The antibody covers a largely helical surface of its target, bacterial phosphoribosylglycinamide formyltransferase (possibly just one domain): two helices, the short loop joining them, and the end of another helix nearby. All structures and binding effects described here are predicted by computer, and none has been measured at the bench.

Target sequence: MILSMRIITELKEILYAKGLTLKFVAQELEKRLNKPYTLANLSNKLRNETITYREMKLIAEIIGSNLELK

Starting antibody Fv: VH: EVQLVQSGAEVKKPGASVKVSCKASGYTFTSYVIHWVRQAPGQGLEWIGGIDLDDGETKYRQKFQGRVTMTADTSTSTVYMELSSLRSEDTAVYYCARQVVEEIGRRYKIVYIVWGQGTLVTVSS VL: DVQVTQSPSSLSASVGDRVTITCRSSQSSRSLSGYKSLSWYLHKPGKAPQLLIYEVSNRASGVPDRFSGSGSGTDFTLTISSLQPEDFATYYCMQNLRTPLTFGQGTKVEIK

A model of the two together, with the target as the first chain:
């Protein structure tokens, strides 16, 4: 519960400072995974802790930052 | 080509409000944050705040909290910054800005900033 | 909030000189696993600021290679290897590690 809220909150803060949005990330995930991927899909996976390691690696790659698990 | 075009100069009295517009073209309006920065005469650059164009989330520098409101109208691709309870210290050139990203390798990096042309707001009696 | 402090506040130089400007951040990027969220801007009166260096050391599009950035931890440097007439301006560092985004106080580079 706290970890999932912390992850989405931490990601959004990084994105905001870089001038990017969760929707931008979802669009890039759709391209790189070559399948439909919506902002709602991304948001729900982050909140519910169902985001995969592969997805998190792609997110870190897209935004050019390291996202560290604690 | 990404462009940000701002509304024209304004002259205001202390206590009034000003609303500066910033019209975007050359890209999908959503999926970015628009930032606002000002420079008072003889002073450095100061970040005021920003607005997430997807969900409308705003973040403001604490000194402006309660006096600034940022909004967006997606139908016209326009962002607004309203500053109320104006003081002479608010005399400045106000800029909107958007980071431009490029995919380099498999990463998106900020490679430059598109700035609006600036809007002079003069607050005087 | 993350504060950034520049030095010097101004300097005088001649065309051809090597110029160095420093920026110190109140928070180290090393504790955040190497976030490189410091950039350098050039600003001339009557014009919008121009991004020179992003992520500490990368030149923005169209920026000449006489501009370079370096640094780590809390200490960052902008270097102009051979100053040109168009380089007389005010330079700012800016951190975008977190909001509020903060600029240094500026360094005015003037003709000697």
């Amino acid at each position: 519960m706290i970890l999932s809220m912390r992850i989405i909150t931490e990601l959004k803060e990084i994105l905001y400072a870089k001038g990017l949005t969760l929707k931008f990330v979802a669009q890039e995930l759709e391209k790189r995974l070559n399948k439909p991927y919506t902002l709602a899909n991304l948001s729900n996976k982050l909140r519910n802790e169902t985001i995969t390691y592969r997805e998190m690696k792609l997110i870190a790659e897209i935004i050019g930052s390291n996202l560290e698990l604690k | 080509e990404v462009q940000l075009v701002q509304s024209g100069a304004e002259v205001k009295k202390p206590g009034a409000s000003v609303k500066v517009s910033c019209k975007a073209s050359g890209y999908t309006f959503t999926s970015y944050v628009i930032h606002w920065v000002r420079q008072a005469p003889g002073q450095g650059l100061e970040w005021i705040g920003g607005i997430d164009l997807d969900d409308g989330e705003t973040k403001y520098r604490q000194k402006f909290q309660g006096r600034v409101t940022m909004t967006a109208d997606t139908s016209t691709s326009t962002v607004y910054m309203e500053l109320s309870s104006l003081r002479s210290e608010d005399t400045a050139v106000y800029y909107c800005a958007r980071q431009v990203v490029e995919e380099i390798g498999r990463r998106y990096k900020i490679v430059y900033i598109v700035w609006g042309q600036g809007t002079l707001v003069t607050v005087s009696s | 909030d993350v504060q950034v402090t520049q030095s010097p506040s101004s300097l005088s130089a001649s065309v051809g000189d090597r110029v160095t400007i420093t920026c110190r951040s109140s928070q180290s990027s090393r504790s955040l696993s190497g976030y490189k969220s410091l950039s350098w801007y050039l600003h001339k009166p009557g014009k919008a600021p121009q991004l020179l260096i992003y992520e500490v050391s990368n030149r923005a599009s169209g920026v000449p290679d006489r501009f370079s950035g370096s640094g780590s931890g809390t200490d960052f440097t902008l270097t102009i290897s051979s100053l040109q007439p168009e380089d007389f301006a005010t330079y700012y560092c800016m951190q975008n590690l977190r909001t509020p985004l903060t600029f240094g106080q500026g360094t005015k580079v003037e003709i000697k």

Numbering runs sequentially along each chain. Antibody residues are marked heavy or light, and unmarked residues belong to the target. Each trial alters the working design, the best so far, and is compared with it.

What does light Y35K do, given that this CDR-L1 tyrosine has no stable contact with the target? It ties with the working design in silico. The lysine reaches G64 and S65, but polar contacts lost in CDR-H2 may offset that gain.

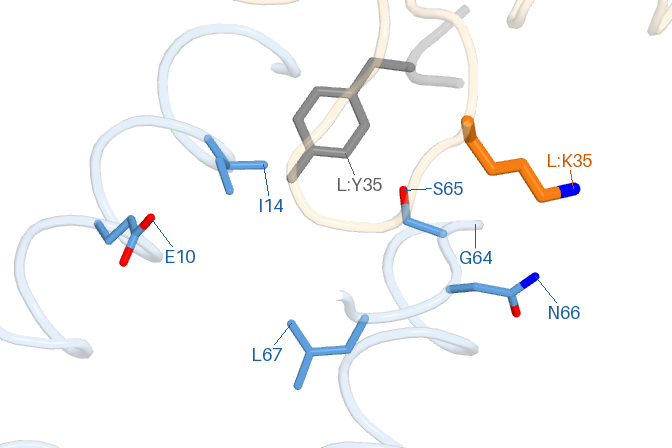
Light Y35K near target G64 and S65, with the old side chain gray, the new one orange and target residues blue. These views use one predicted model apiece and draw its polar contacts as dashes; the description keeps to bonds found in a majority of the models.

Heavy R107 in CDR-H3 rests against E61 and G64, so how does heavy R107L fare? The prediction hardly moves. Leucine keeps neither contact, which suggests that both are dispensable.

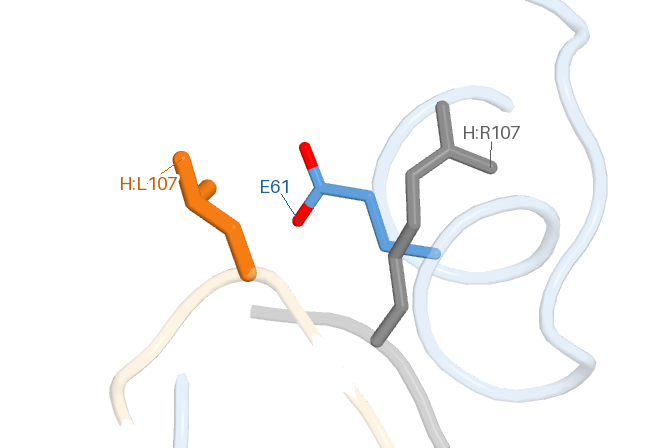
Heavy R107L near target E61, with the old binder overlaid on the new pose.

What happens when heavy Y32F removes the hydroxyl from a CDR-H1 ring that lies against L20? The two designs perform alike in silico. Phenylalanine still meets L20, so the hydroxyl seems to add little.

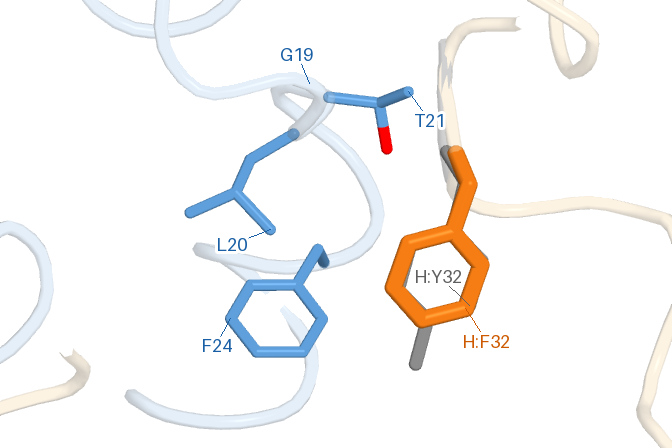
Heavy Y32F beside target L20 and F24.

Heavy S31 touches F24 and hydrogen-bonds through its backbone to T21. What follows from heavy S31R? The computed result is a draw. Arginine adds a backbone pairing with T21, a hydrogen bond to Q27 and a salt bridge to E28, perhaps balanced by contacts lost elsewhere.

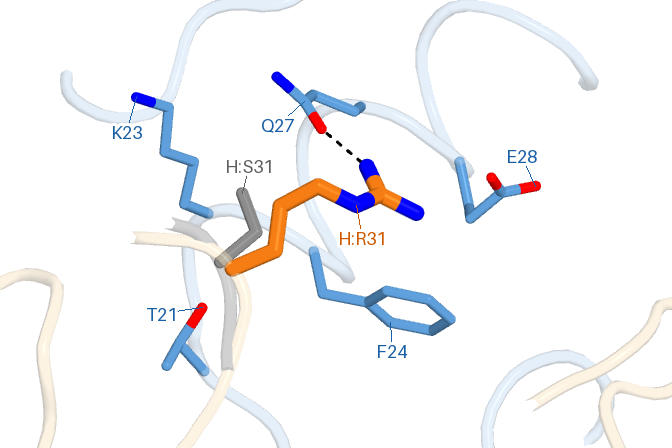
Heavy S31R with target T21, F24, Q27 and E28.

How does heavy H35F/D54Y compare, when the histidine only grazes Y16 and G19, and the aspartate hydrogen-bonds to T21 and touches K23? It matches the working design in silico. Phenylalanine settles against Y16 and G19, and tyrosine against K23 and L39. Added packing may compensate for the lost hydrogen bond, though the substitutions cannot be judged separately.

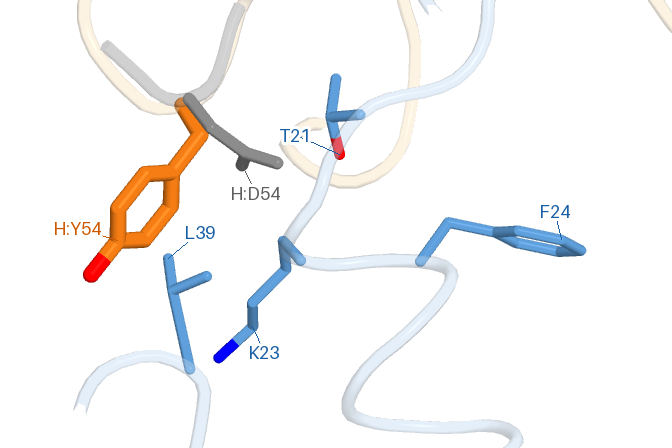
Heavy D54Y near target T21, K23 and L39.

Heavy R106 forms a salt bridge with E61 and a backbone hydrogen bond to R32, whose positive charge lies near its own. What does heavy R106T change? Predicted performance stays level. Threonine lets go of the target, possibly shedding attraction and repulsion together.

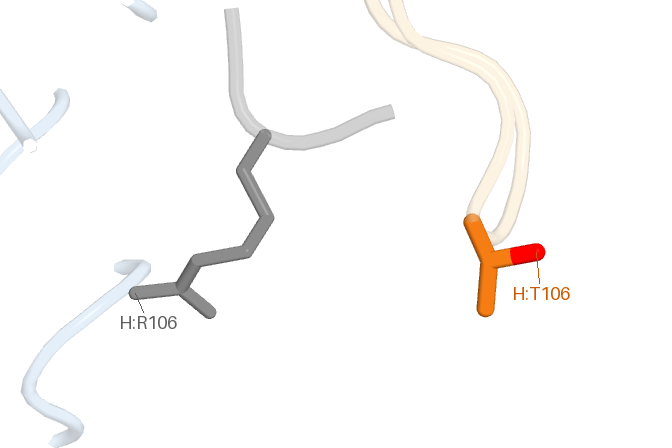
Heavy R106T, with the old binder overlaid on the new pose and no target residue near enough to draw.

Heavy V101 sits against L20 and F24, so what comes of the larger side chain in heavy V101L? Neither design leads in silico. Leucine keeps only the L20 contact, and extra hydrophobic bulk apparently offers no advantage.

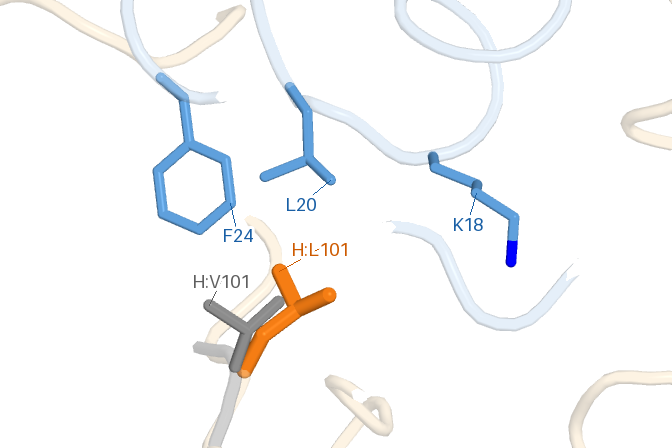
Heavy V101L beside target K18, L20 and F24.

What about light Y35W/T99L, where the tyrosine has no stable partner and the CDR-L3 threonine hydrogen-bonds to E13 and touches Y16? The pair comes out even in silico. Tryptophan finds no partner either, while leucine packs against Y16 and A17 without bonding to E13, a trade that may roughly balance.

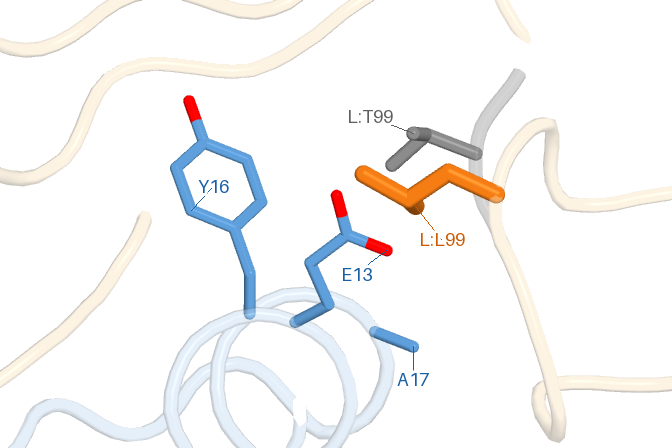
Light T99L with target E13, Y16 and A17.

Heavy S31 contacts T21 and F24, whereas light G34 has no lasting contact. How does heavy S31N/light G34V do? It outperforms the working design in silico, and both substitutions are carried forward. Asparagine retains serine's contacts, adding a backbone pairing with T21 and a hydrogen bond to Q27. Valine supplies a nonpolar side chain against I14 and S65. Either or both could explain the gain, although arginine made similar bonds at heavy position 31 without benefit.

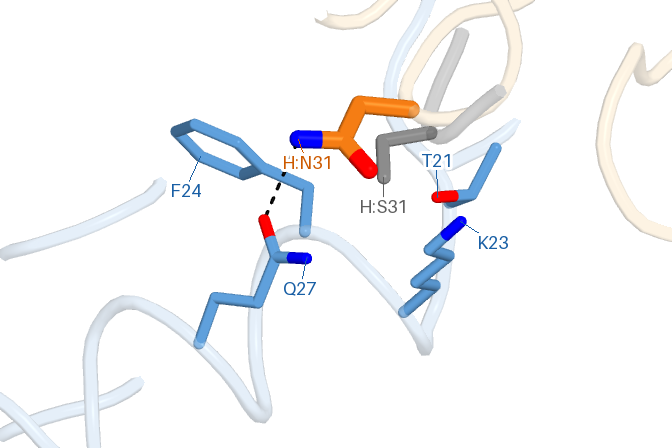
Heavy S31N with target T21, F24 and Q27.

What results from light V34G/L97F, which removes that valine from I14 and S65 and replaces a leucine that skims I14 and A17? The prediction is a tie, so the working design keeps its valine. Glycine merely brushes N66, and phenylalanine A17. This hints that the valine is not essential, but the second substitution clouds the comparison.

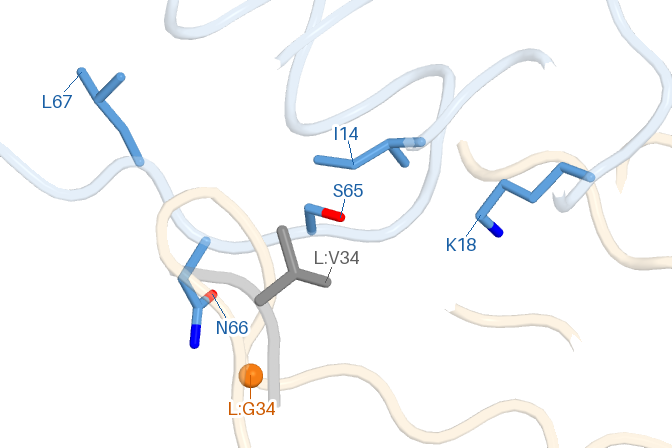
Light V34G near target I14, S65 and N66.

Heavy D52 in CDR-H2 now leans on Y16. What is the effect of heavy D52P? In silico it outperforms the working design and takes its place. Proline also leans on Y16, but the pose shifts: heavy T30 reaches T21 and K23, heavy D54 bonds to the L22 backbone, and some hydrogen bonds to Y16 disappear. Proline's rigid, nonpolar ring may suit the aromatic neighbor while holding the loop in a useful shape.

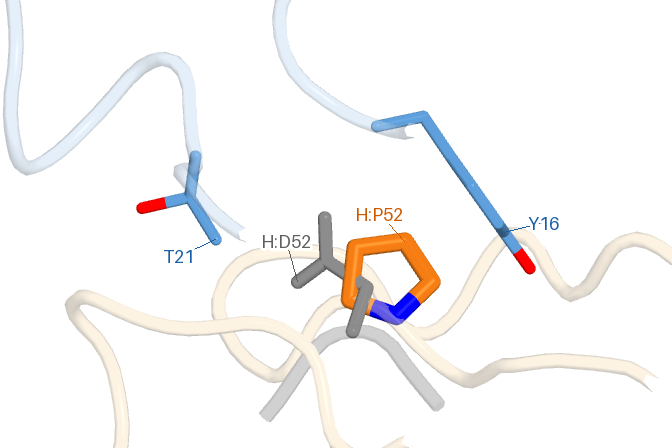
Heavy D52P beside target Y16 and T21.

With the ring of heavy Y32 still against L20, how does heavy Y32V fare? It underperforms by a wide margin in silico and is dropped. Valine loses L20 and scarcely reaches G19 and T21, and heavy V101 loses L20 too. Since phenylalanine was tolerated earlier, the aromatic ring's size and reach probably matter.

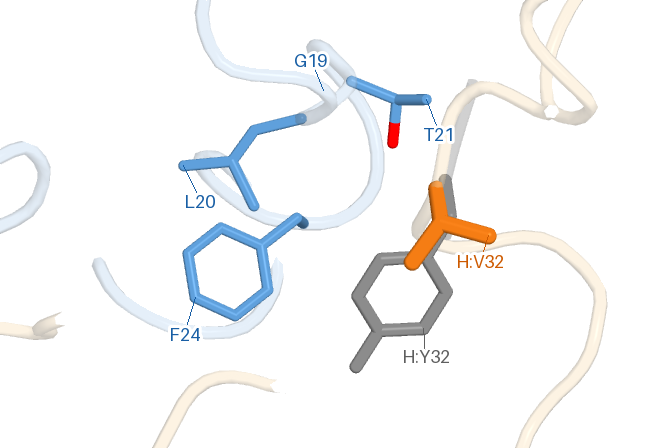
Heavy Y32V with target G19, L20 and T21.

What does heavy V101H do in place of the valine touching L20 and F24? This substitution outperforms the working design in silico and is kept. Histidine lies against G19 and L20 and hydrogen-bonds to the K18 backbone, while heavy Q99 gains a bond to the A17 backbone. Unlike valine or leucine, its side chain can both pack and hydrogen-bond, which likely suits the exposed backbone at a helix end.

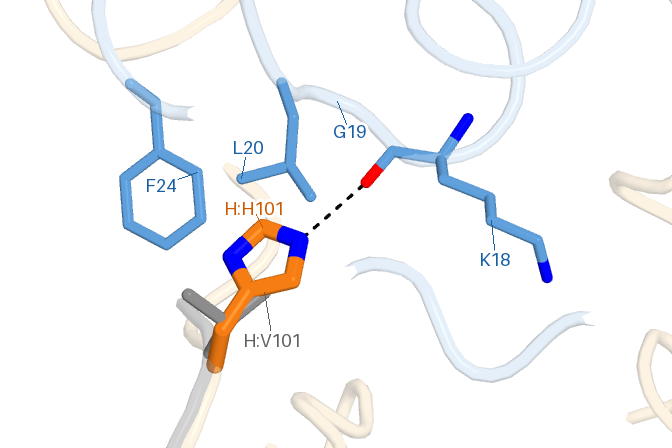
Heavy V101H with target K18, G19 and L20.

Heavy Y108 packs against F24 and E28, hydrogen-bonds to E28 and pairs backbones with I62. What follows from heavy Y108I? The variant underperforms severely in silico, so tyrosine stays. Isoleucine touches F24 and I62 and preserves the backbone pairing, but loses E28. The ring, its hydroxyl or both are probably important.

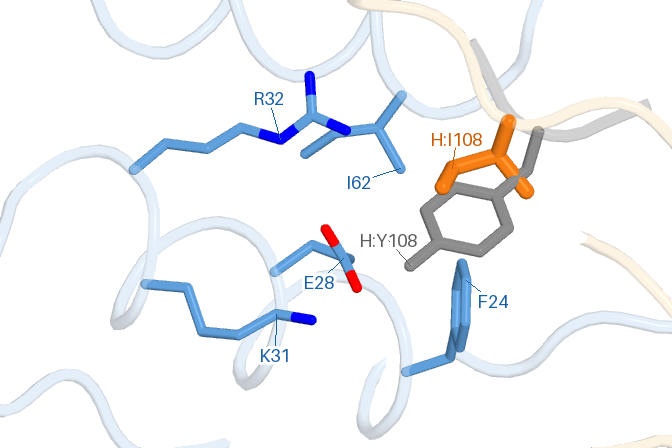
Heavy Y108I among target F24, E28 and I62.

How does heavy E102K compare, reversing a charge that has no stable target contact? It is on a par with the working design in silico and is not adopted. Lysine makes no lasting contact either, so charge here seems to matter little.

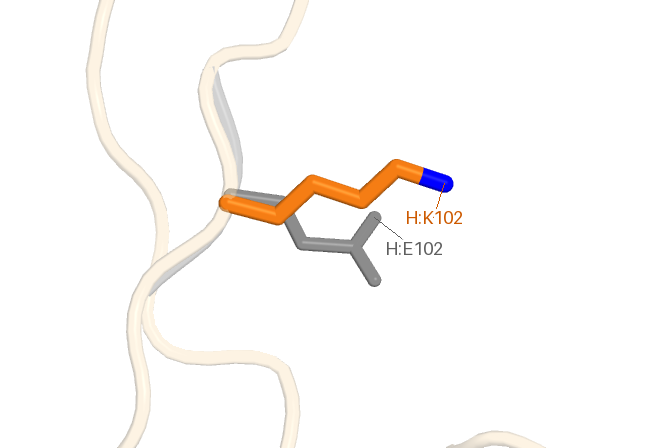
Heavy E102K, with no target residue near enough to draw.

Heavy L53 lightly brushes T21, so what does heavy L53K do? It underperforms in silico, and leucine remains. Lysine has no stable target contact, and a salt bridge between light R98 and target E10 disappears. That bridge also vanished without cost in the previous trial, so the contacts do not explain this result.

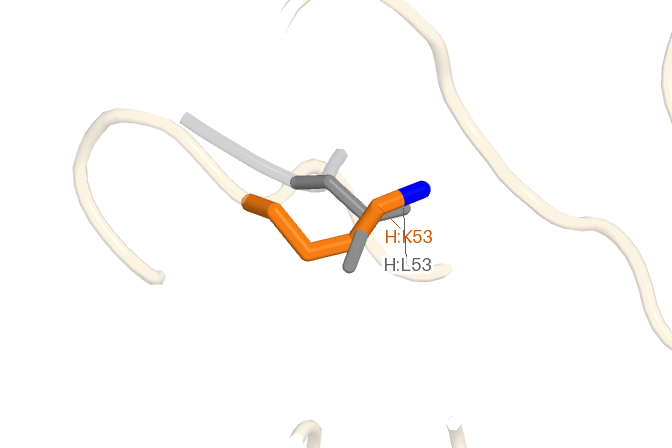
Heavy L53K, with no target residue close enough to show.

The best design overall carries heavy S31N/D52P/V101H and light G34V. It far outperforms the starting antibody in silico, and its interface is predicted with confidence.

Final sequence: VH: EVQLVQSGAEVKKPGASVKVSCKASGYTFTNYVIHWVRQAPGQGLEWIGGIPLDDGETKYRQKFQGRVTMTADTSTSTVYMELSSLRSEDTAVYYCARQVHEEIGRRYKIVYIVWGQGTLVTVSS VL: DVQVTQSPSSLSASVGDRVTITCRSSQSSRSLSVYKSLSWYLHKPGKAPQLLIYEVSNRASGVPDRFSGSGSGTDFTLTISSLQPEDFATYYCMQNLRTPLTFGQGTKVEIK

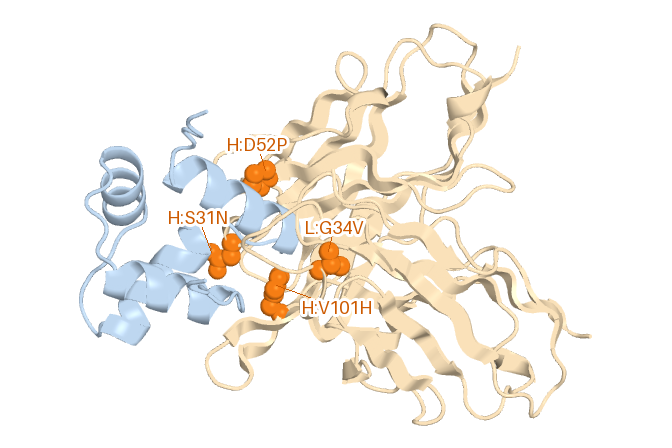
The final complex, with the target pale blue, the binder pale orange and side chains that differ from the start as orange spheres.

The predictions favor a binder that follows the target from Y16 to F24, combining backbone hydrogen bonds with close packing. On the heavy chain, that means an aromatic ring at 32 against L20, proline at 52 against Y16, and histidine at 101 to pack while bonding to the K18 backbone. Heavy Y108 extends the interface across F24, E28 and I62. Heavy N31 and light V34 are favored as a pair, though only the asparagine keeps clear contacts in the final model.

The predictions argue against small branched side chains at heavy 32 or 108, and against lysine at heavy 53. They are largely indifferent to the substitutions tried at heavy 102, 106 and 107 and light 35, and an extra salt bridge or more hydrophobic bulk does not by itself ensure better predicted binding.